# Side-chain swaps in a minibinder for the peroxide operon regulator

The starting design is a 73-residue minibinder that lays three strands across helices and loops of its target, the peroxide operon regulator. All structures and binding effects here come from computation, not measurement.

Target sequence: MDKLLEDSINKLKEHNVRITPQRYAILEYLTTTADHPTADDIYQNLVDDFPNMSVATVYNNLRLLTQMHLVNELKYGDTSSRFDFSSHNHYHAICSVCGKIKDIYYPGLDDVEEATESLTGYDVDTHRLEIYGVCPECQAKRQD

Starting binder: GEYLVDIYIKDEDGFEFNFVRDVEVDSKEELKRVVKKLRRAAIKEFNEIFEDDSEEEDLEIDVQVIDLEEVNN

Folding the sequences together gives this model.
């Protein structure tokens, strides 16, 4: 079992949350994919294994996993929500044309929370960083 | 407090469904009232999605209430 998946299953078990086969499969898919799928993308990936499952079941499971902070819901602009597995120091670049999301791993921003506490006296909870621009595919379409 | 209500439904044909809502309530009495309402809504949605007219007694229904402050703190 992948360590990320194992840790997630243990968190669910720790709080006595039922682990259905569908819930397990959704988590497993999200821990292994490099993409940022929508609920429909996840459903299409799993429907052959779970023919009695509706997309509503996928959406409801994603709601639970998001509220337990195992999954991040990415809702930028007016596009459908996309989902990824939670990780540290993980920011996003969003294409303002097509909505494609690219991960940014930039380790130097952890100090911003400490600096903010020093400058303001706030007990800082968290921060986020989102970069908006035009992806290479959309740039290529705009040429000429 | 803030809670997650997870309602699992399975019928005799093996169709399965999770109905999940987050709620914020001021008391345990209000929580019980909201959970009853959500259970009825979950059954209705299940029947609509699967075009199922099964009686409630023929459905496997499991309700879990998860305290989000306890989970995330």
């Amino acid at each position: 079992m992948d360590k990320l998946l194992e840790d997630s299953i243990n968190k669910l078990k720790e709080h006595n949350v039922r682990i259905t086969p569908q819930r397990y499969a959704i988590l497993e898919y999200l821990t292994t994919t490099a993409d940022h799928p929508t609920a429909d993308d996840i459903y299409q990936n799993l429907v052959d294994d779970f023919p009695n499952m509706s997309v509503a079941t996928v959406y409801n499971n994603l709601r639970l996993l998001t509220q337990m902070h195992l999954v991040n819901e990415l809702k930028y602009g007016d596009t459908s929500s996309r989902f990824d597995f939670s990780s540290h120091n993980h920011y996003h670049a969003i294409c303002s044309v097509c909505g494609k999301i690219k991960d940014i791993y930039y380790p130097g921003l952890d100090d911003v929370e400490e600096a903010t506490e020093s400058l303001t006296g706030y007990d800082v909870d968290t921060h986020r960083l989102e970069i908006y621009g035009v992806c290479p595919e959309c740039q290529a379409k705009r040429q000429d | 407090g803030e809670y997650l209500v997870d309602i699992y439904i399975k019928d005799e044909d093996g169709f399965e469904f999770n109905f999940v809502r987050d709620v914020e309530v001021d008391s345990k009495e209000e929580l019980k009232r909201v959970v009853k309402k959500l259970r009825r809504a979950a059954i209705k949605e299940f029947n609509e999605i699967f075009e199922d007219d099964s009686e409630e007694e023929d459905l496997e229904i499991d309700v879990q209430v998860i305290d989000l402050e306890e989970v995330n703190n």

The binder's second strand makes backbone hydrogen bonds to target Asn60 and Arg63. On the other strands, binder Asp6 and Asp62 form salt bridges with target Arg23 and Arg18, respectively. Each mutant is made from, and compared with, the best design so far, called the incumbent.

## Phenylalanine 15 to tyrosine

Keep or toss this swap? Either, as predicted binding is about the same. Both rings rest against target Asn52 from the second strand, and the added hydroxyl finds no new partner. The incumbent retains Phe15.

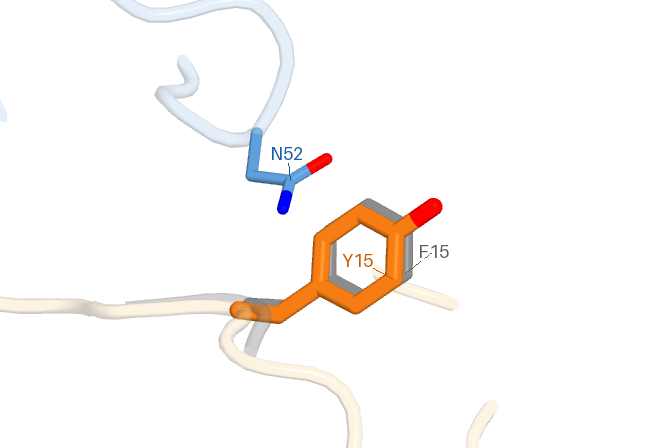
Binder phenylalanine 15 (gray) to tyrosine (orange), with target Asn52 (blue). Each close-up shows one of several predicted models, with close polar atoms joined by dashes; the discussion ignores those that don't recur across predictions.

## Phenylalanine 19 to isoleucine

Is it true that isoleucine here would impair recognition? True, predicted recognition suffers badly. Either second-strand residue only grazes target Asn60. Elsewhere, binder Phe50 gains contact with target Asn52, while binder Phe17 leaves target Ala56. These shifts do not readily explain so large a loss.

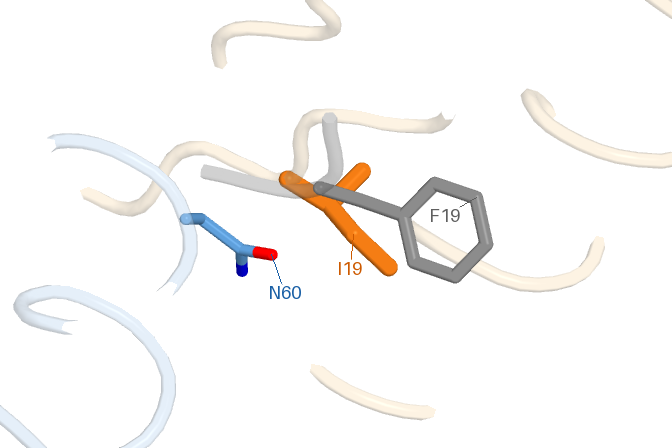
Phenylalanine 19 to isoleucine, with target Asn60.

## Phenylalanine 17 to methionine

How does methionine here affect the thermodynamic favourability of binding? It is predicted to go down. This second-strand position still meets target Ala56, and binder Asp22 gains contact with target Gln67. A flexible chain may fill the space less well than a ring.

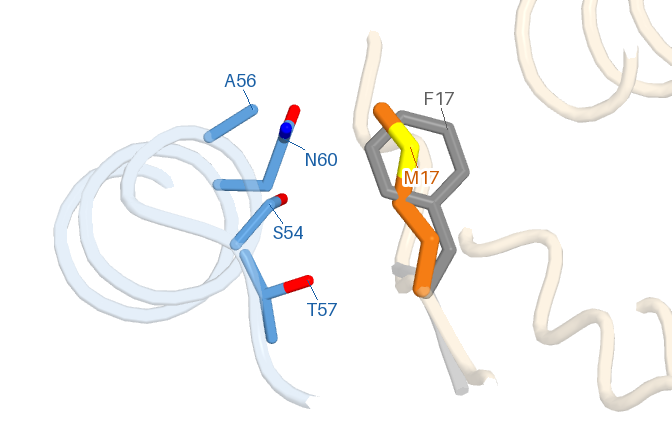
Phenylalanine 17 to methionine, with target Ser54, Ala56, Thr57 and Asn60.

## Leucine 4 to phenylalanine

Is this mutant going to bind worse? Yes, far worse, by prediction. Leucine on the first strand nestles against target Leu64 and Gln67, whereas the mutant cannot be placed reliably. The ring may be too bulky for that patch.

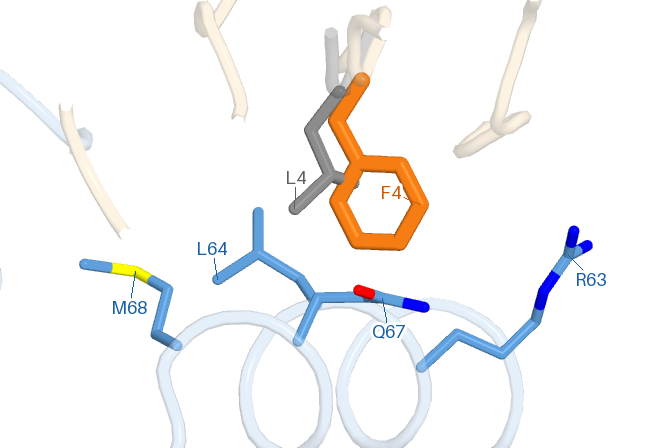
Leucine 4 to phenylalanine, with target Arg63, Leu64, Gln67 and Met68.

## Phenylalanine 17 to valine

Keep or toss valine here? Toss; predicted binding worsens. Valine preserves the contact with target Ala56 and adds target Thr57. Since methionine also falls short, the ring may offer something beyond touching the target, perhaps support for the binder's fold.

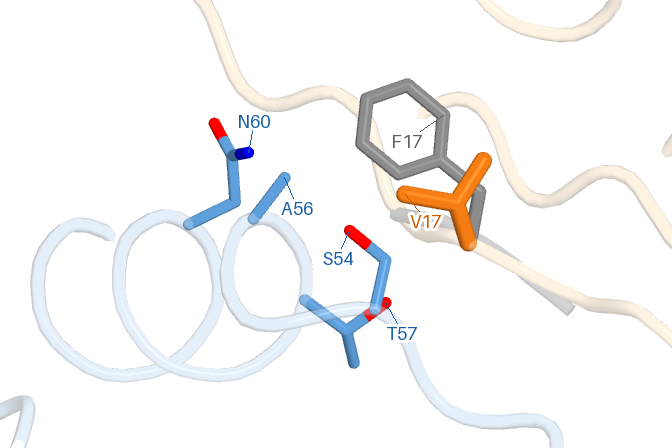
Phenylalanine 17 to valine, with target Ser54, Ala56, Thr57 and Asn60.

## Valine 20 to lysine

Would lysine here impair recognition? Yes, the predicted damage is severe. Valine on the second strand makes backbone hydrogen bonds to target Asn60 and Arg63, and lies against both and Leu64. The mutant has no dependable docking arrangement, suggesting that a long, charged chain fits poorly beside the target's arginine.

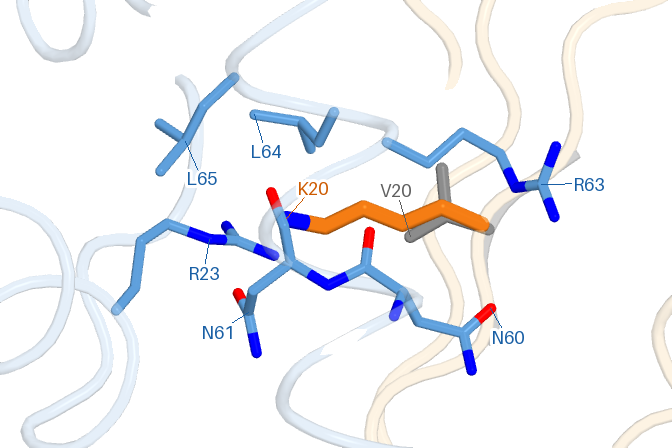
Valine 20 to lysine, overlaid on the earlier pose, with target Asn60, Arg63 and Leu64.

## Asparagine 18 to threonine

What does threonine here do to the favourability of binding? It goes up in the prediction. This second-strand position keeps its backbone hydrogen bond to target Asn60 and adds one to target Thr57, although binder Phe17 loses touch with target Ala56. Threonine's branched side chain suits strands and may steady the backbone for bonding. This mutant becomes the incumbent.

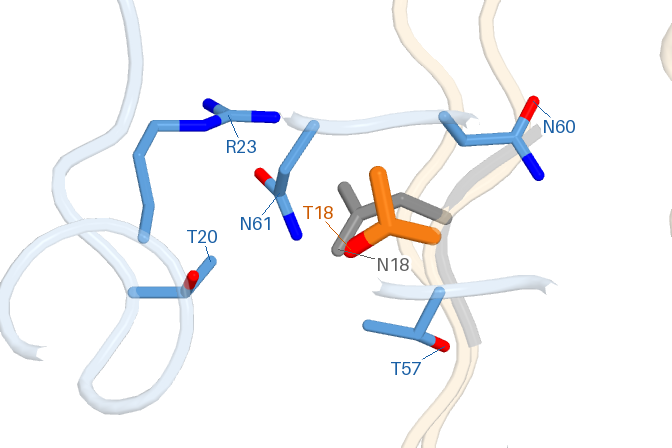
Asparagine 18 to threonine, with target Thr20, Arg23, Thr57, Asn60 and Asn61.

## Glutamate 48 to lysine

Will this charge reversal make the design bind worse? No, it is predicted to bind better. Neither residue, on the binder's first helix, has a lasting target contact, so contacts leave the gain unexplained. The new incumbent carries both Thr18 and Lys48.

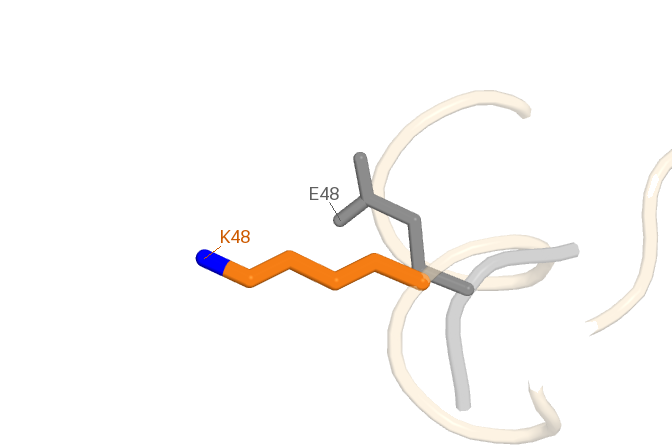
Glutamate 48 to lysine, with no target residue near enough to draw.

## Phenylalanine 19 to tyrosine

Is tyrosine here one to keep or toss? Either; modelled binding hardly moves, and Phe19 stays. Both rings just brush target Asn60. Given the result with isoleucine, an aromatic ring may matter for the binder's own structure.

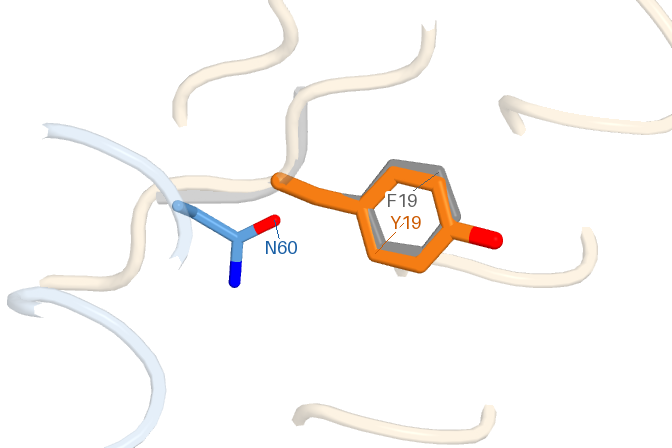
Phenylalanine 19 to tyrosine, with target Asn60.

## Aspartate 6 to tryptophan

Tryptophan here would impair recognition: true or false? True, and the predicted loss is large. Aspartate on the first strand pairs with target Arg23 and touches target Leu64, while the mutant finds no convincing placement. Lost charge and added bulk could both contribute.

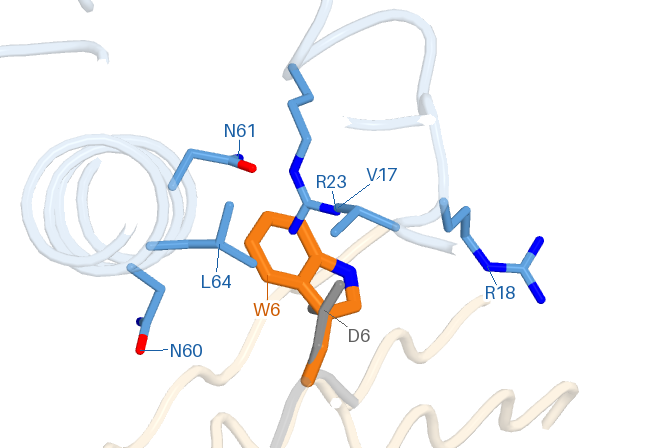
Aspartate 6 to tryptophan, overlaid on the earlier pose, with target Arg18, Arg23 and Leu64.

## Glutamate 70 to aspartate

How does the shorter acid affect the favourability of binding? It is computed to be essentially unchanged. Both residues skim target His15 from the second helix. Binder Leu4 gains contact with target Met68 to no evident benefit, and Glu70 stays.

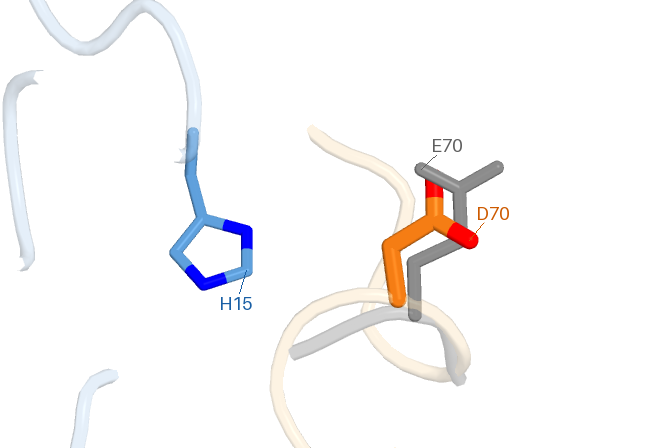
Glutamate 70 to aspartate, with the old binder overlaid on the new pose beside target His15.

## Valine 20 to tryptophan

Is the tryptophan mutant going to bind worse? Yes, much worse, according to the prediction. Valine's fit against target Asn60, Arg63 and Leu64 gives way to an uncertain placement. Tryptophan is uncharged, so size may be the problem it shares with lysine.

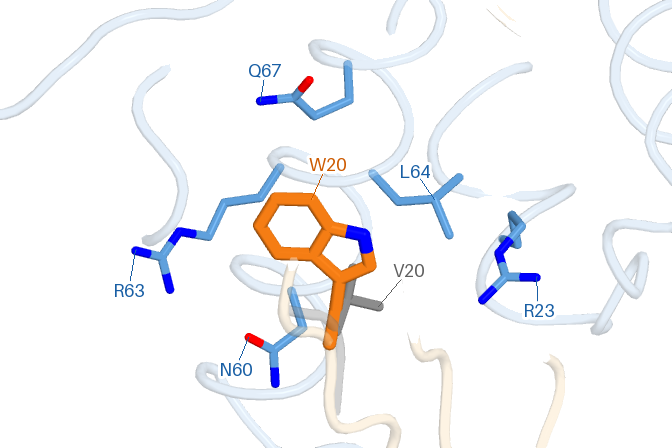
Valine 20 to tryptophan, with target Asn60, Arg63, Leu64 and Gln67.

## Aspartate 62 to glutamate

Keep or toss the longer acid? Either; expected binding stays level. Both third-strand residues lie against target Arg18 and form the salt bridge, which apparently tolerates the extra length. Binder Asn72 trades its hydrogen bond to target His69 for simple packing. The incumbent retains Asp62.

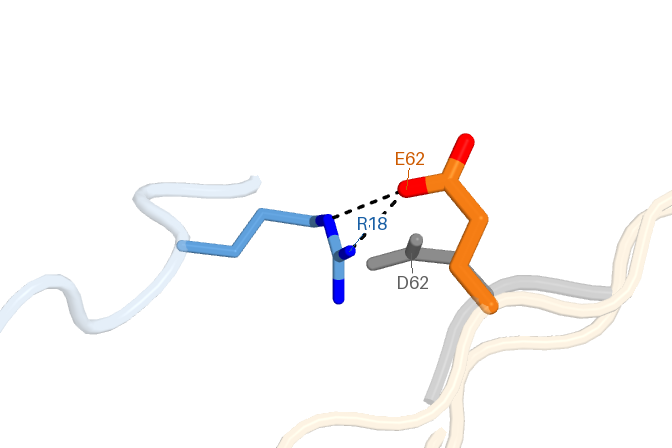
Aspartate 62 to glutamate, with target Arg18.

## Arginine 21 to tyrosine

Is it true that this swap would impair recognition? True, predicted recognition drops sharply. Arginine on the second strand hydrogen-bonds to target Asn60, despite the like charge of target Arg63 nearby. The mutant has no trustworthy bound arrangement, so arginine's reach and bonding may outweigh any repulsion.

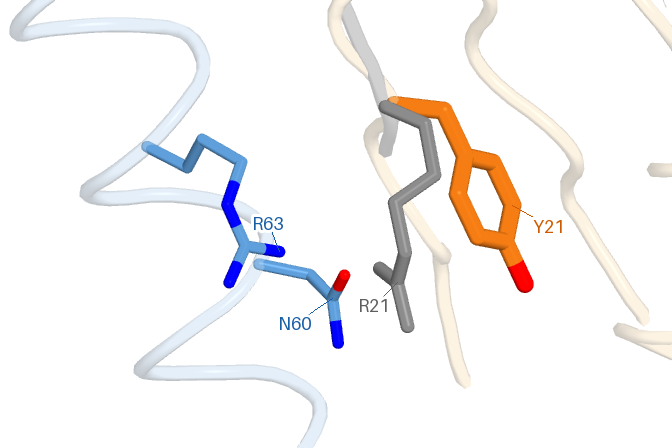
Arginine 21 to tyrosine, overlaid on the earlier pose, with target Asn60 and Arg63.

## Threonine 18 to asparagine

How does restoring asparagine affect the favourability of binding? It falls steeply in the prediction. The backbone hydrogen bond to target Asn60 survives, but the one to target Thr57 disappears, while binder Gln64 gains contact with target Val17. This supports threonine's value with Lys48 also present, and Thr18 stays.

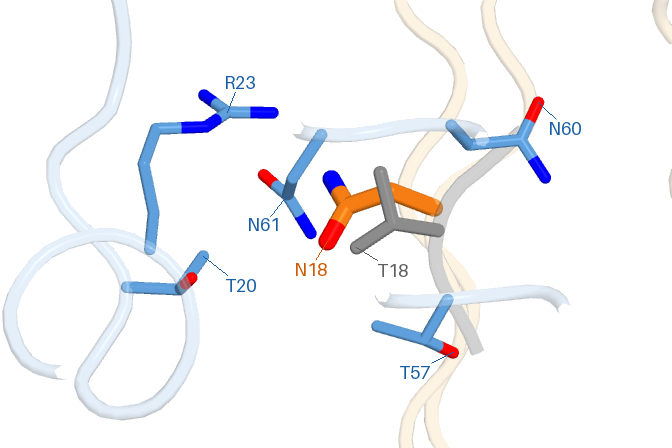
Threonine 18 to asparagine, with target Thr20, Arg23, Thr57, Asn60 and Asn61.

## Valine 20 to glutamine

Will the glutamine mutant bind worse? Yes, it is expected to bind far worse. Valine sits against target Asn60, Arg63 and Leu64, but with glutamine the binder's position is unresolved. Charged, aromatic and polar replacements all fare poorly, suggesting a need for valine's compact, strand-friendly shape.

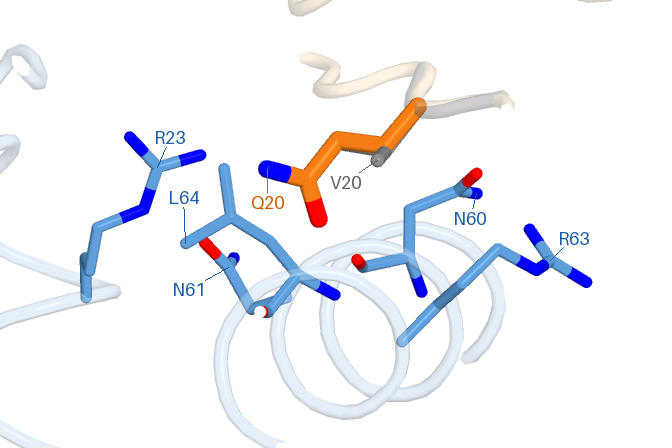
Valine 20 to glutamine, overlaid on the earlier pose, with target Asn60, Arg63 and Leu64.

## Isoleucine 49 to glutamine

Keep or toss glutamine here? Toss; modelled binding weakens. Isoleucine on the first helix lightly touches target Ser54 and Ala56, whereas glutamine settles against Ser54. That firmer contact does not explain the loss, which may reflect poorer hydrophobic packing within the binder.

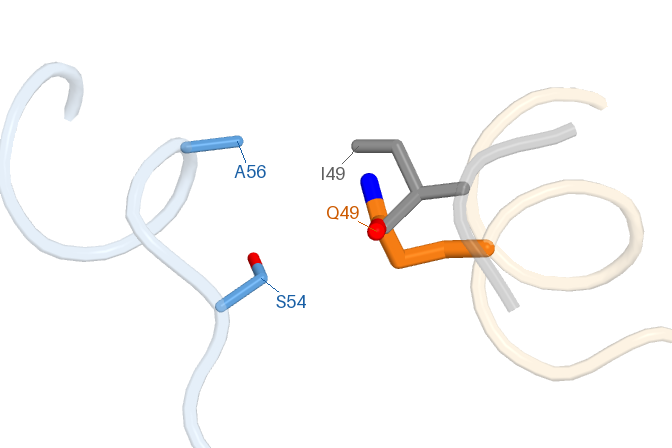
Isoleucine 49 to glutamine, with target Ser54 and Ala56.

## Asparagine 18 to threonine with glutamate 48 to lysine

The best design overall carries these two swaps. It is predicted to bind better than the start, and its interface is modelled with confidence.

Final binder: GEYLVDIYIKDEDGFEFTFVRDVEVDSKEELKRVVKKLRRAAIKEFNKIFEDDSEEEDLEIDVQVIDLEEVNN

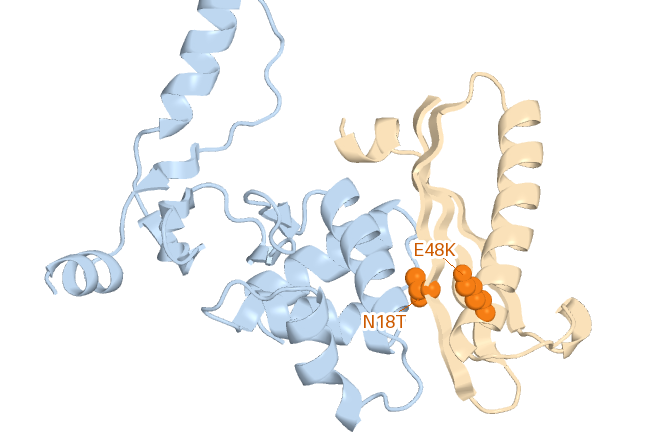
The final complex, with the target pale blue, the binder pale orange, and binder Thr18 and Lys48 as orange spheres.

## What this target wants from a binder

The predictions favor a second strand that hydrogen-bonds through its backbone to target Thr57, Asn60 and Arg63. On that binder strand they prefer threonine at 18, compact valine at 20 and arginine at 21, along with phenylalanine at 17 and an aromatic ring at 19.

Around it, they favor binder Leu4 against target Leu64 and Gln67, binder Asp6 facing target Arg23, and either acid at binder position 62 facing target Arg18. On the binder's first helix, Lys48 and hydrophobic Ile49 are preferred despite little or no target contact.

The swaps to avoid, by these predictions, put bulky rings at binder positions 4, 6, 20 or 21, put long polar chains at 20, or remove the rings at 17 and 19.